A phenylalanine projects from a helix of exodeoxyribonuclease-5 (deoxyribonuclease V) from Bacteroidota, close to a cluster of acidic side chains, the edge of a strand and several loops. This surface is the target of a 90-residue helical minibinder. All structures here, and the direction of every change in binding, come from computation and have not been checked by experiment.

Target sequence: MILAFDTYYFDQKAKTVCLEFSQWNEDKNFKVYTEIIENVEEYIPGEFYKRELPCIVSLLNKIDLSTIDVIVVDGFVYLNDDQKFGLGGYLYEKLNKHIPIIGVAKTNFASIENNKKAIFRGDSKKPLYITSIGIDLEEAYKKVESMHGDFRMPTLLKELDRLTKENV

Starting binder sequence: SLLDHLIVFMEAVRAKDKTTPADRARYREQMAEEFAKFRRWVESGGPGGTLRLVPLLDPLQRALARVLFAPDDDDEALDEFRRQIAAMYQ

Co-folded model of the target and the binder:
């Protein structure tokens, strides 16, 4: 099974959504997990992962991880070519390195040259940037590239984003 | 290091779509303080010859503010920010 996480912040709250699905090309057969956490701390410049990581871990504690092969996050595993961790890297360590993490980001980090792959989907001129840990980068970006849809964002990652903003 | 300072700005830009404008406005002063720390670090002439970055400070600060706090989002603001970040590594 595959998990994909995203979090949206509003009114000092955080809404975390997770989709669970079985195939990378899935378009409509998925489970949804949702949690709203109140009284979330203010954003801390330079330490964004410190606000988002607890939200993801809190929701993960409600999910049976025994069948989970990989987790997808909105963001980066690495922030440079010297393995400086982003959100995905810290999540991997938090899970005791048991579950591979794939980071999917819409913006580039110029400090990453070799530990990142840009992929183009559909007719978009704007790539998605892929990082990974616990799974080979080539394997990771091919899996994300194969996801359902004819647009820059895969169908399920677009639905995930919509769900984080629904009823907020 | 240069990355340690730039992470603040790059993560703020990445996270823009995950927050409301009201939430972003709450850390405008903190972002200005982080940029002031970066400016002081650059102007101190630290390791790696940071003084070469002085001409790039004002363009980066303007690009960052445009992306995060302008009323309208546009791809040109984001592209300009990306160019300014890339220039820091040359």
């Amino acid at each position: 099974m595959i998990l994909a996480f995203d979090t949206y912040y509003f009114d000092q709250k955080a809404k975390t959504v997770c989709l669970e699905f079985s195939q990378w090309n899935e378009d409509k057969n998925f489970k949804v997990y949702t949690e709203i956490i109140e009284n979330v701390e203010e954003y801390i410049p330079g330490e964004f992962y410190k606000r988002e990581l607890p939200c993801i871990v809190s929701l993960l504690n409600k999910i049976d991880l025994s069948t989970i092969d990989v987790i997808v996050v909105d963001g980066f595993v690495y922030l440079n070519d010297d393995q400086k961790f982003g959100l995905g890297g810290y999540l991997y360590e938090k899970l005791n390195k048991h579950i591979p993490i794939i980071g999917v980001a819409k913006t580039n980090f110029a400090s990453i040259e070799n530990n990142k792959k840009a992929i183009f989907r559909g007719d978009s001129k704007k790539p998605l940037y892929i990082t990974s840990i616990g799974i080979d980068l080539e394997e990771a970006y091919k899996k994300v590239e194969s996801m359902h849809g004819d647009f820059r964002m895969p169908t399920l990652l677009k639905e995930l984003d919509r769900l984080t903003k629904e009823n907020v | 290091s240069l990355l340690d300072h730039l992470i603040v700005f790059m993560e703020a830009v990445r996270a823009k779509d995950k927050t409301t404008p009201a939430d972003r406005a709450r850390y405008r002063e903190q972002m200005a303080e982080e940029f002031a720390k970066f400016r002081r670090w650059v102007e101190s002439g630290g390791p790696g010859g940071t003084l070469r970055l002085v001409p790039l400070l004002d363009p980066l600060q303007r690009a960052l503010a445009r992306v995060l706090f302008a009323p309208d989002d546009d791809d040109e603001a984001l592209d300009e920010f990306r160019r300014q970040i890339a220039a820091m590594y040359q």

Each mutant is made from the incumbent, the best design up to that point, and is compared with it.

## Mutant 1

What happens when the starting binder takes M31L, D75T and L78F together?

The replacements are predicted to impair binding severely. Beforehand, binder M31 rests on target P45, D75 forms a salt bridge with target K126, and L78 grazes target T107. The mutant cannot be placed reliably on the target, so there are no new contacts to show which replacement is responsible.

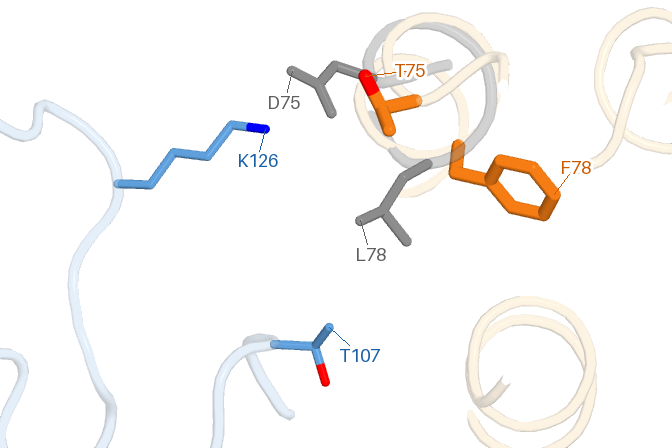
D75T and L78F near target T107 and K126, with old side chains in gray, new ones in orange and target residues in blue. Throughout, dashed lines are the polar contacts of just the one model drawn; the text goes by what most predictions agree on, which may be fewer bonds.

## Mutant 2

How does L3E, in the first helix, affect the binder?

It is predicted to improve binding greatly. The leucine lies against target N80 and S111; the glutamate keeps both contacts and adds a hydrogen bond to N80. A polar side chain probably suits these polar neighbors better. Further along, binder E11 gains hydrogen bonds to target Y43 and the G46 backbone, while binder D17 loses its salt bridge to target K106. L3E is carried forward.

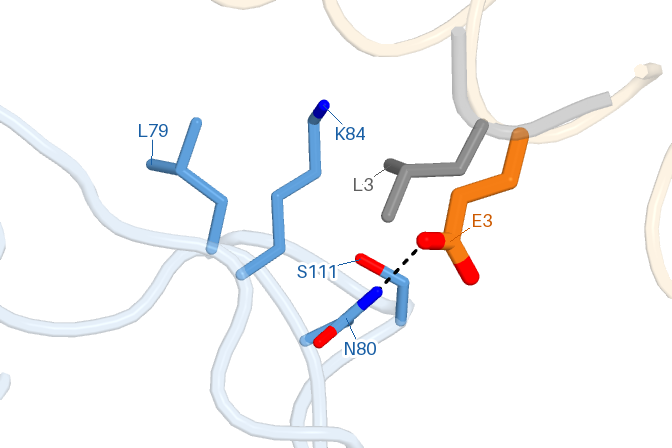
L3E beside target L79, N80, K84 and S111.

## Mutant 3

What follows from R14P, in the same helix?

A large impairment of binding is predicted. Binder R14 lies against target F48 and G75, forms a salt bridge with E52 and hydrogen-bonds to the D74 backbone. Proline holds no lasting contact. It also lacks the amide hydrogen that a helix uses, so it may distort this stretch of the binder.

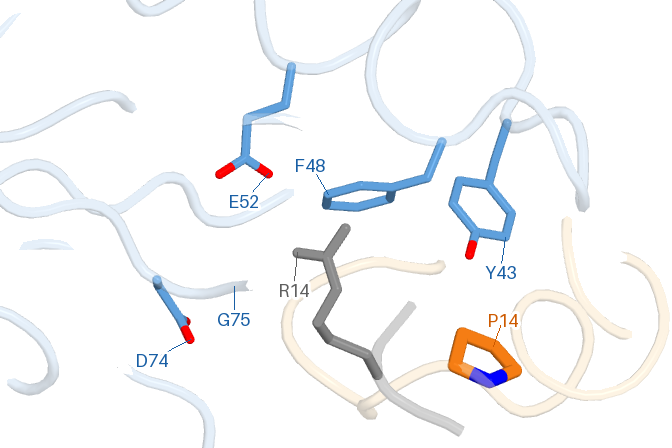
R14P with target Y43, F48, E52, D74 and G75.

## Mutant 4

Where does the combination E3S, Q30M and I85E lead?

Predicted binding stays about the same, and the incumbent remains. Binder S3 loses the hydrogen bond to target N80 and only brushes S111. M30 gives up a bond to the target Y43 backbone but touches E42 as well as P45. Binder position 85 stays at the fringe. The replacements may each matter little, or their effects may cancel.

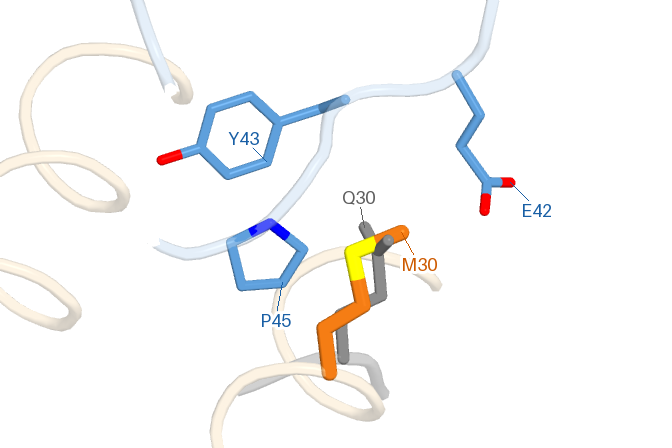
Q30M next to target E42, Y43 and P45.

## Mutant 5

How do E3L, E11D and A15E fare as a group?

They are predicted to impair binding heavily, and no dependable bound structure emerges. E3L undoes the earlier favorable replacement. In the incumbent, E11 hydrogen-bonds to target Y43 and the backbone from G46 to F48, which a shorter aspartate might not reach. Binder A15 fits against target Y43 and F48, where glutamate could be crowded. The separate costs are unknown.

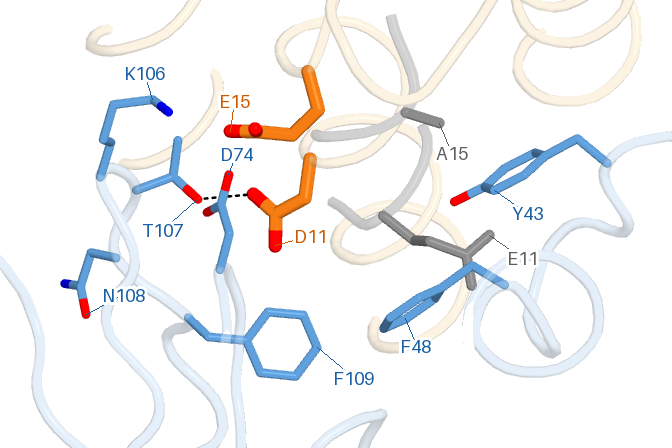
E11D and A15E among target Y43, F48, D74 and F109.

## Mutant 6

Does D17Y alter the prediction?

Binding is predicted to be essentially unchanged, so the incumbent stands. Aspartate and tyrosine alike only skim target Y8 and K165, which suggests that the ring finds little to hold in this design. Elsewhere, binder A12 gains a backbone hydrogen bond to target Y43 as binder E11 loses its own bond to that residue.

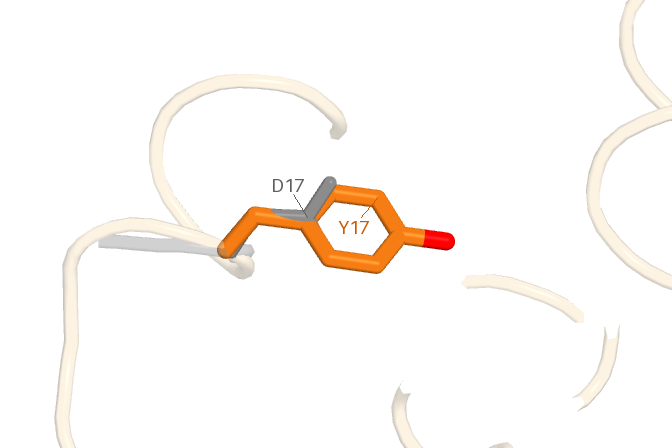
D17Y, with no target residue near enough to be drawn.

## Mutant 7

What does the charge reversal R82E do in the fourth helix?

This replacement is predicted to improve binding. The arginine hardly reaches target N108, whereas the glutamate hydrogen-bonds to its backbone. A carboxylate can accept a bond from a backbone amide, as an arginine side chain cannot, and this plausibly helps secure the helix against the target loop. R82E joins L3E in the incumbent.

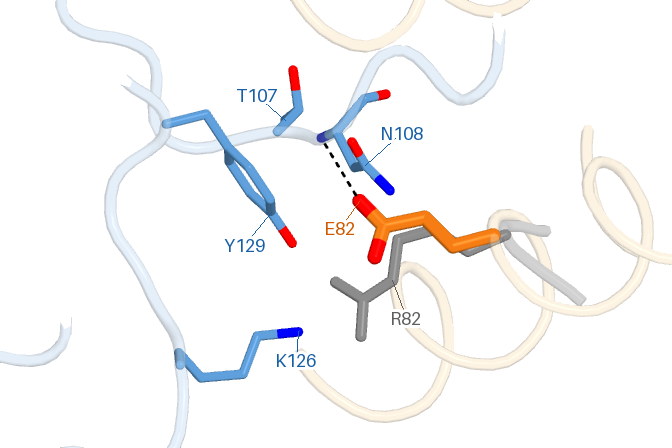
R82E near target T107, N108, K126 and Y129.

## Mutant 8

What is the joint effect of E3D, E34Y and I85L?

The set is predicted to impair binding and is dropped. Binder D3 hydrogen-bonds to target N80 and S111, and L85 reaches target F109, but Y34 has less contact with target P45 than the glutamate has. Binder E11 also loses bonds to target Y43 and G46. With gains and losses so mixed, the contacts identify no single cause.

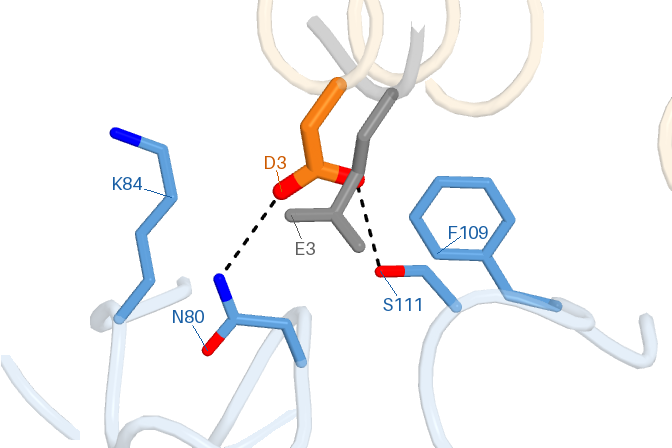
E3D with target N80, K84, F109 and S111.

## Mutant 9

How does R14Q compare with the incumbent?

The two are about level in predicted binding, so arginine stays for now. Glutamine gives up the salt bridge to target E52 and the bond to the D74 backbone, and settles against target F48 and F76. The charge at binder position 14 thus seems dispensable, which points to lost packing or a disturbed helix as the trouble with proline.

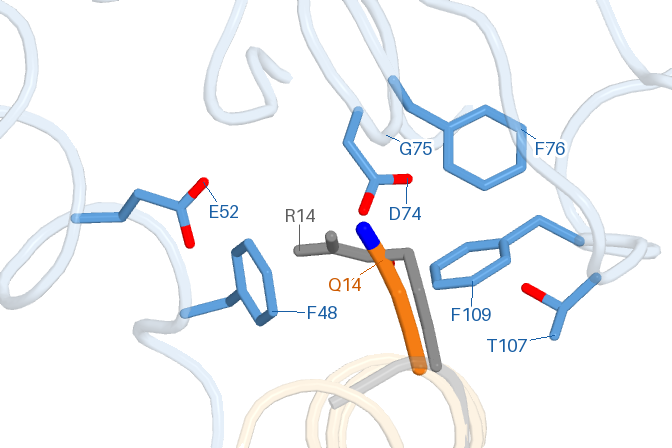
R14Q among target F48, E52, D74, F76 and F109.

## Mutant 10

What happens when R14Q and D17Y are combined with T20A?

Together they are predicted to improve binding, and all three enter the incumbent. Binder Q14 nestles against target F48, F76 and F109, and Y17 now meets target T107. Binder A20 keeps the threonine's contacts with target Y8 and F10 and its backbone pairing with Y9, adding a backbone hydrogen bond to Y8.

R14Q and D17Y each make little difference alone, but T20A has no separate test. The gain could come from the alanine or from the replacements acting together.

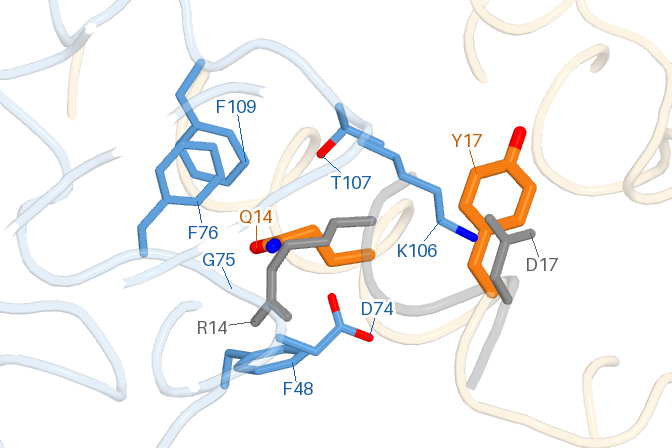
R14Q and D17Y beside target F48, F76, T107 and F109.

## Mutant 11

What comes of D23N, in the loop after the first helix?

No appreciable change in binding is predicted, and D23 is retained. Either residue touches target F10 and hydrogen-bonds to the backbone of target D11. Their similar shape and ability to hydrogen-bond appear to count for more than their charge.

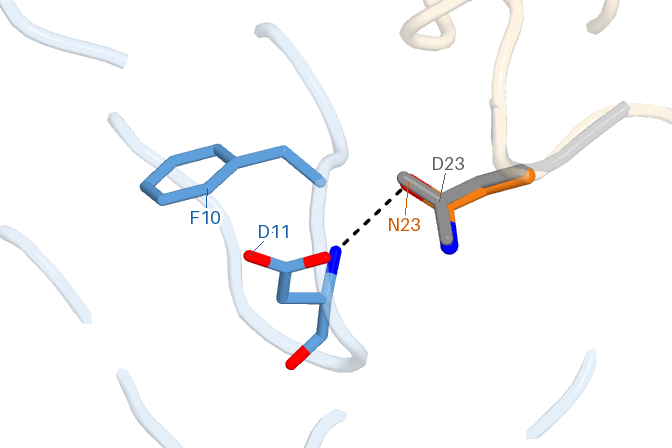
D23N next to target F10 and D11.

## Mutant 12

How does the interface respond to K18R?

Predicted binding holds steady, and the incumbent keeps its lysine. Binder K18 forms salt bridges with target D6, E52 and D74, lies along F48, and pairs backbone to backbone with Y9. Arginine reproduces all of this, so the acidic cluster seems to accept either long, positively charged side chain.

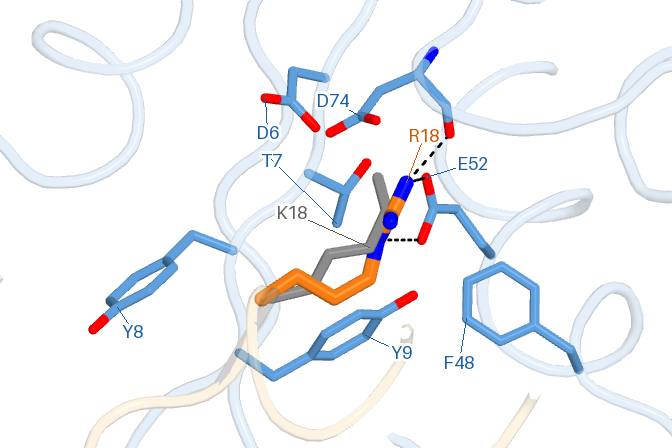
K18R with target D6, Y9, F48, E52 and D74.

## Mutant 13

What is the effect of lengthening a side chain with D75E?

It is predicted to leave binding much as it is, and it is not adopted. The binder's aspartate rests against target K126, while the glutamate makes only glancing contact. Both offer a negative charge near the lysine, and the precise fit apparently matters little.

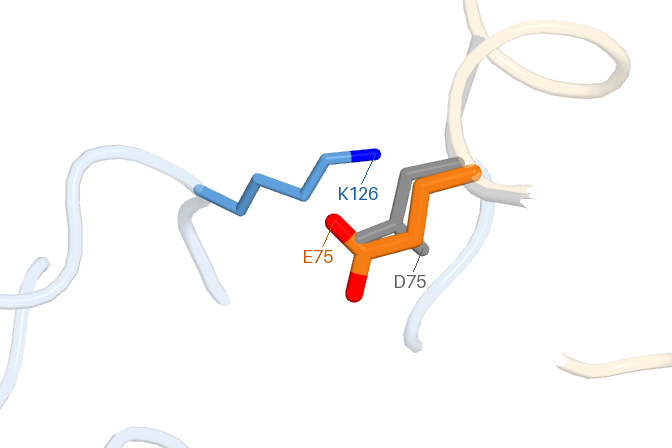
D75E near target K126.

## Mutant 14

How does a mutant with E11P, Q30F and Y89T perform?

These replacements are predicted to impair binding sharply. Binder P11 still touches target F48 and F109 but lacks the backbone hydrogen bond to Y43. F30 lies against target Y43 and P45 without the glutamine's hydrogen bond, and T89 loses the tyrosine's contact with target A110 and S111. Proline within the first helix is a reasonable suspect, although any of the three could contribute.

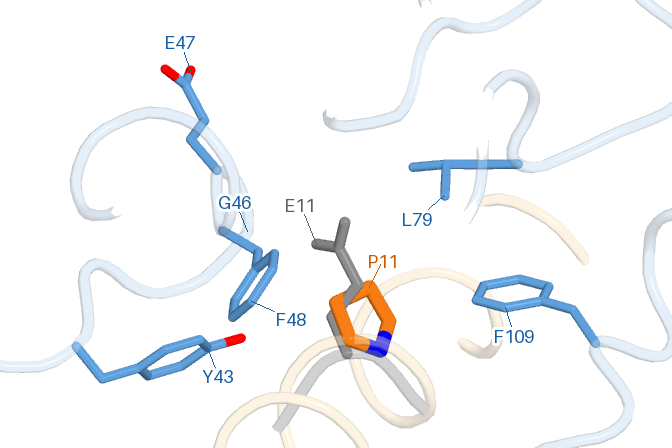
E11P among target Y43, G46, F48 and F109.

## Mutant 15

What do the aromatic replacements E3Y, M10F and K18Y bring?

The prediction is a severe impairment of binding. Binder Y3 and F10 both touch more of the target's loops, though Y3 loses the hydrogen bond to target N80. Binder Y18 keeps the backbone pairing with target Y9 and hydrogen-bonds to D74, but the salt bridges to D6, E52 and D74 disappear. Extra packing probably cannot make up for leaving these acids without a positive partner, though K18Y is not isolated here.

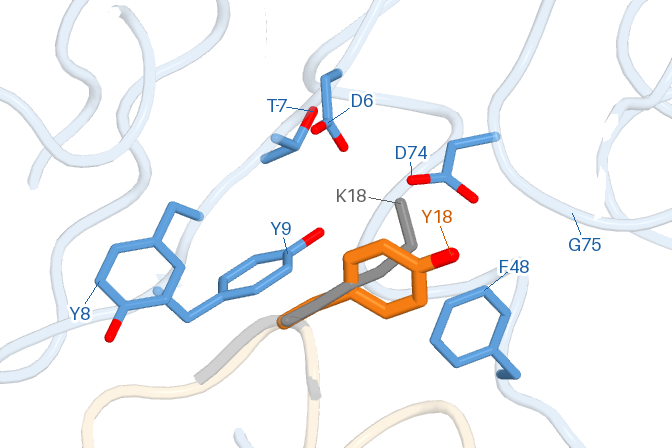
K18Y beside target D6, Y9, F48 and D74.

## Mutant 16

Does A20E shift the balance?

It is predicted neither to improve nor to impair binding noticeably, and alanine stays. Glutamate preserves the backbone bonds to target Y8 and Y9 and adds a bond to the target D11 backbone, while binder D23 loses contact with target F10. Binder position 20 seems to work largely through its main chain.

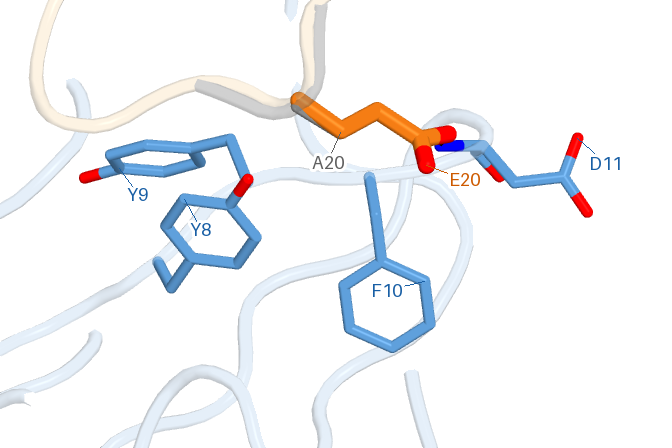
A20E along target Y8, Y9, F10 and D11.

## Mutant 17

What results from V8D, in the first helix?

The aspartate is predicted to impair binding and is rejected. Valine lightly touches target P45 and G46, and aspartate is just as marginal against Y43 and G46, so direct contacts explain little. However, binder E11 and A12 lose their backbone bonds to target Y43, and binder Y17 leaves target T107. The new residue may shift how the helix sits.

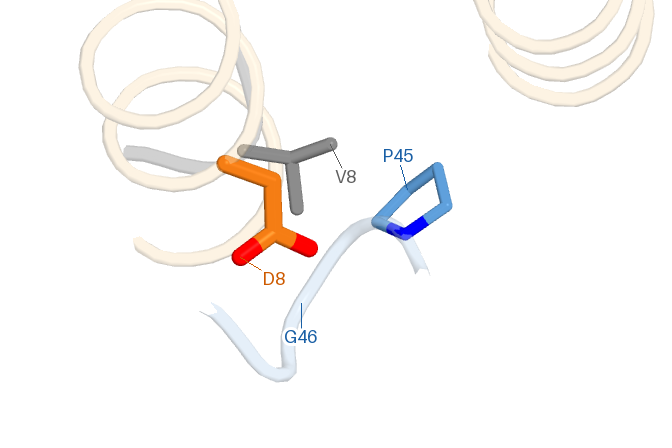
V8D near target P45 and G46.

## Mutant 18

How do K18Y, T19M and Q30F act together?

They are predicted to impair binding greatly, leaving the incumbent in place. Binder Y18 again forfeits the salt bridges to target D6, E52 and D74. M19 touches target Y43 instead of Y9, and F30 keeps target P45 but loses the bond to the Y43 backbone. Both mutants containing K18Y fare badly, which suggests that the charge matters, but the same is true of both containing Q30F, so the blame may be shared.

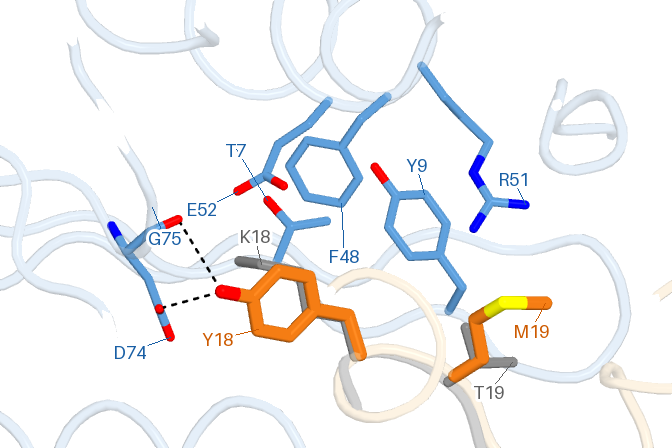
K18Y and T19M with target Y9, F48, R51, E52 and D74.

## The best design and what the target favors

The best design is mutant 10, which carries L3E, R14Q, D17Y, T20A and R82E. Its interface is modelled with confidence, and it is predicted to bind far better than the start.

Its sequence: SLEDHLIVFMEAVQAKYKTAPADRARYREQMAEEFAKFRRWVESGGPGGTLRLVPLLDPLQRALARVLFAPDDDDEALDEFERQIAAMYQ

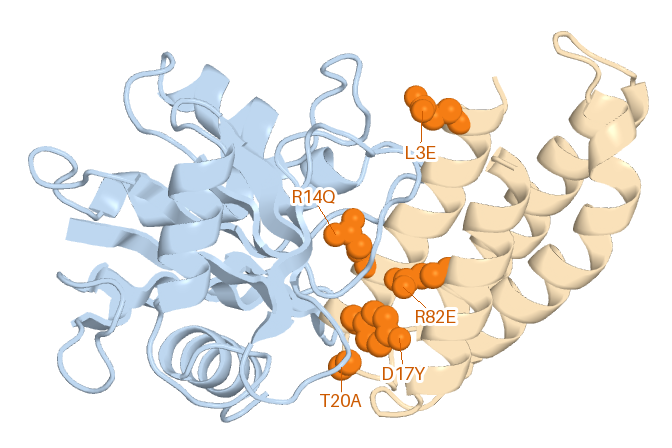
The whole final complex, with the target in pale blue, the binder in pale orange and side chains that differ from the start as orange spheres.

The predictions favor an interface built on the binder's first helix and the loop after it. Position 18 is best served by lysine or arginine, facing target D6, E52 and D74. Binder E11, Q14 and a small A15 gather around target F48, with arginine also tolerated at 14 in an earlier incumbent. The main chain at binder positions 18 and 20 pairs with target Y9, and either alanine or glutamate serves at 20.

Around this center, the predictions favor glutamate at binder position 3, bonding to target N80, and at 82, bonding to the target N108 backbone. These are the replacements with individually established predicted gains. Binder Q30, M31 and E34 cover target P45, and binder Y89 covers target A110 and S111, although these positions are tested only in combinations.

The predictions argue against proline in the first helix, aspartate at position 8 and, less directly, tyrosine at 18 or phenylalanine at 30. Overall, they favor an intact helix with matched charges and hydrogen bonds over larger side chains that merely touch more of the target.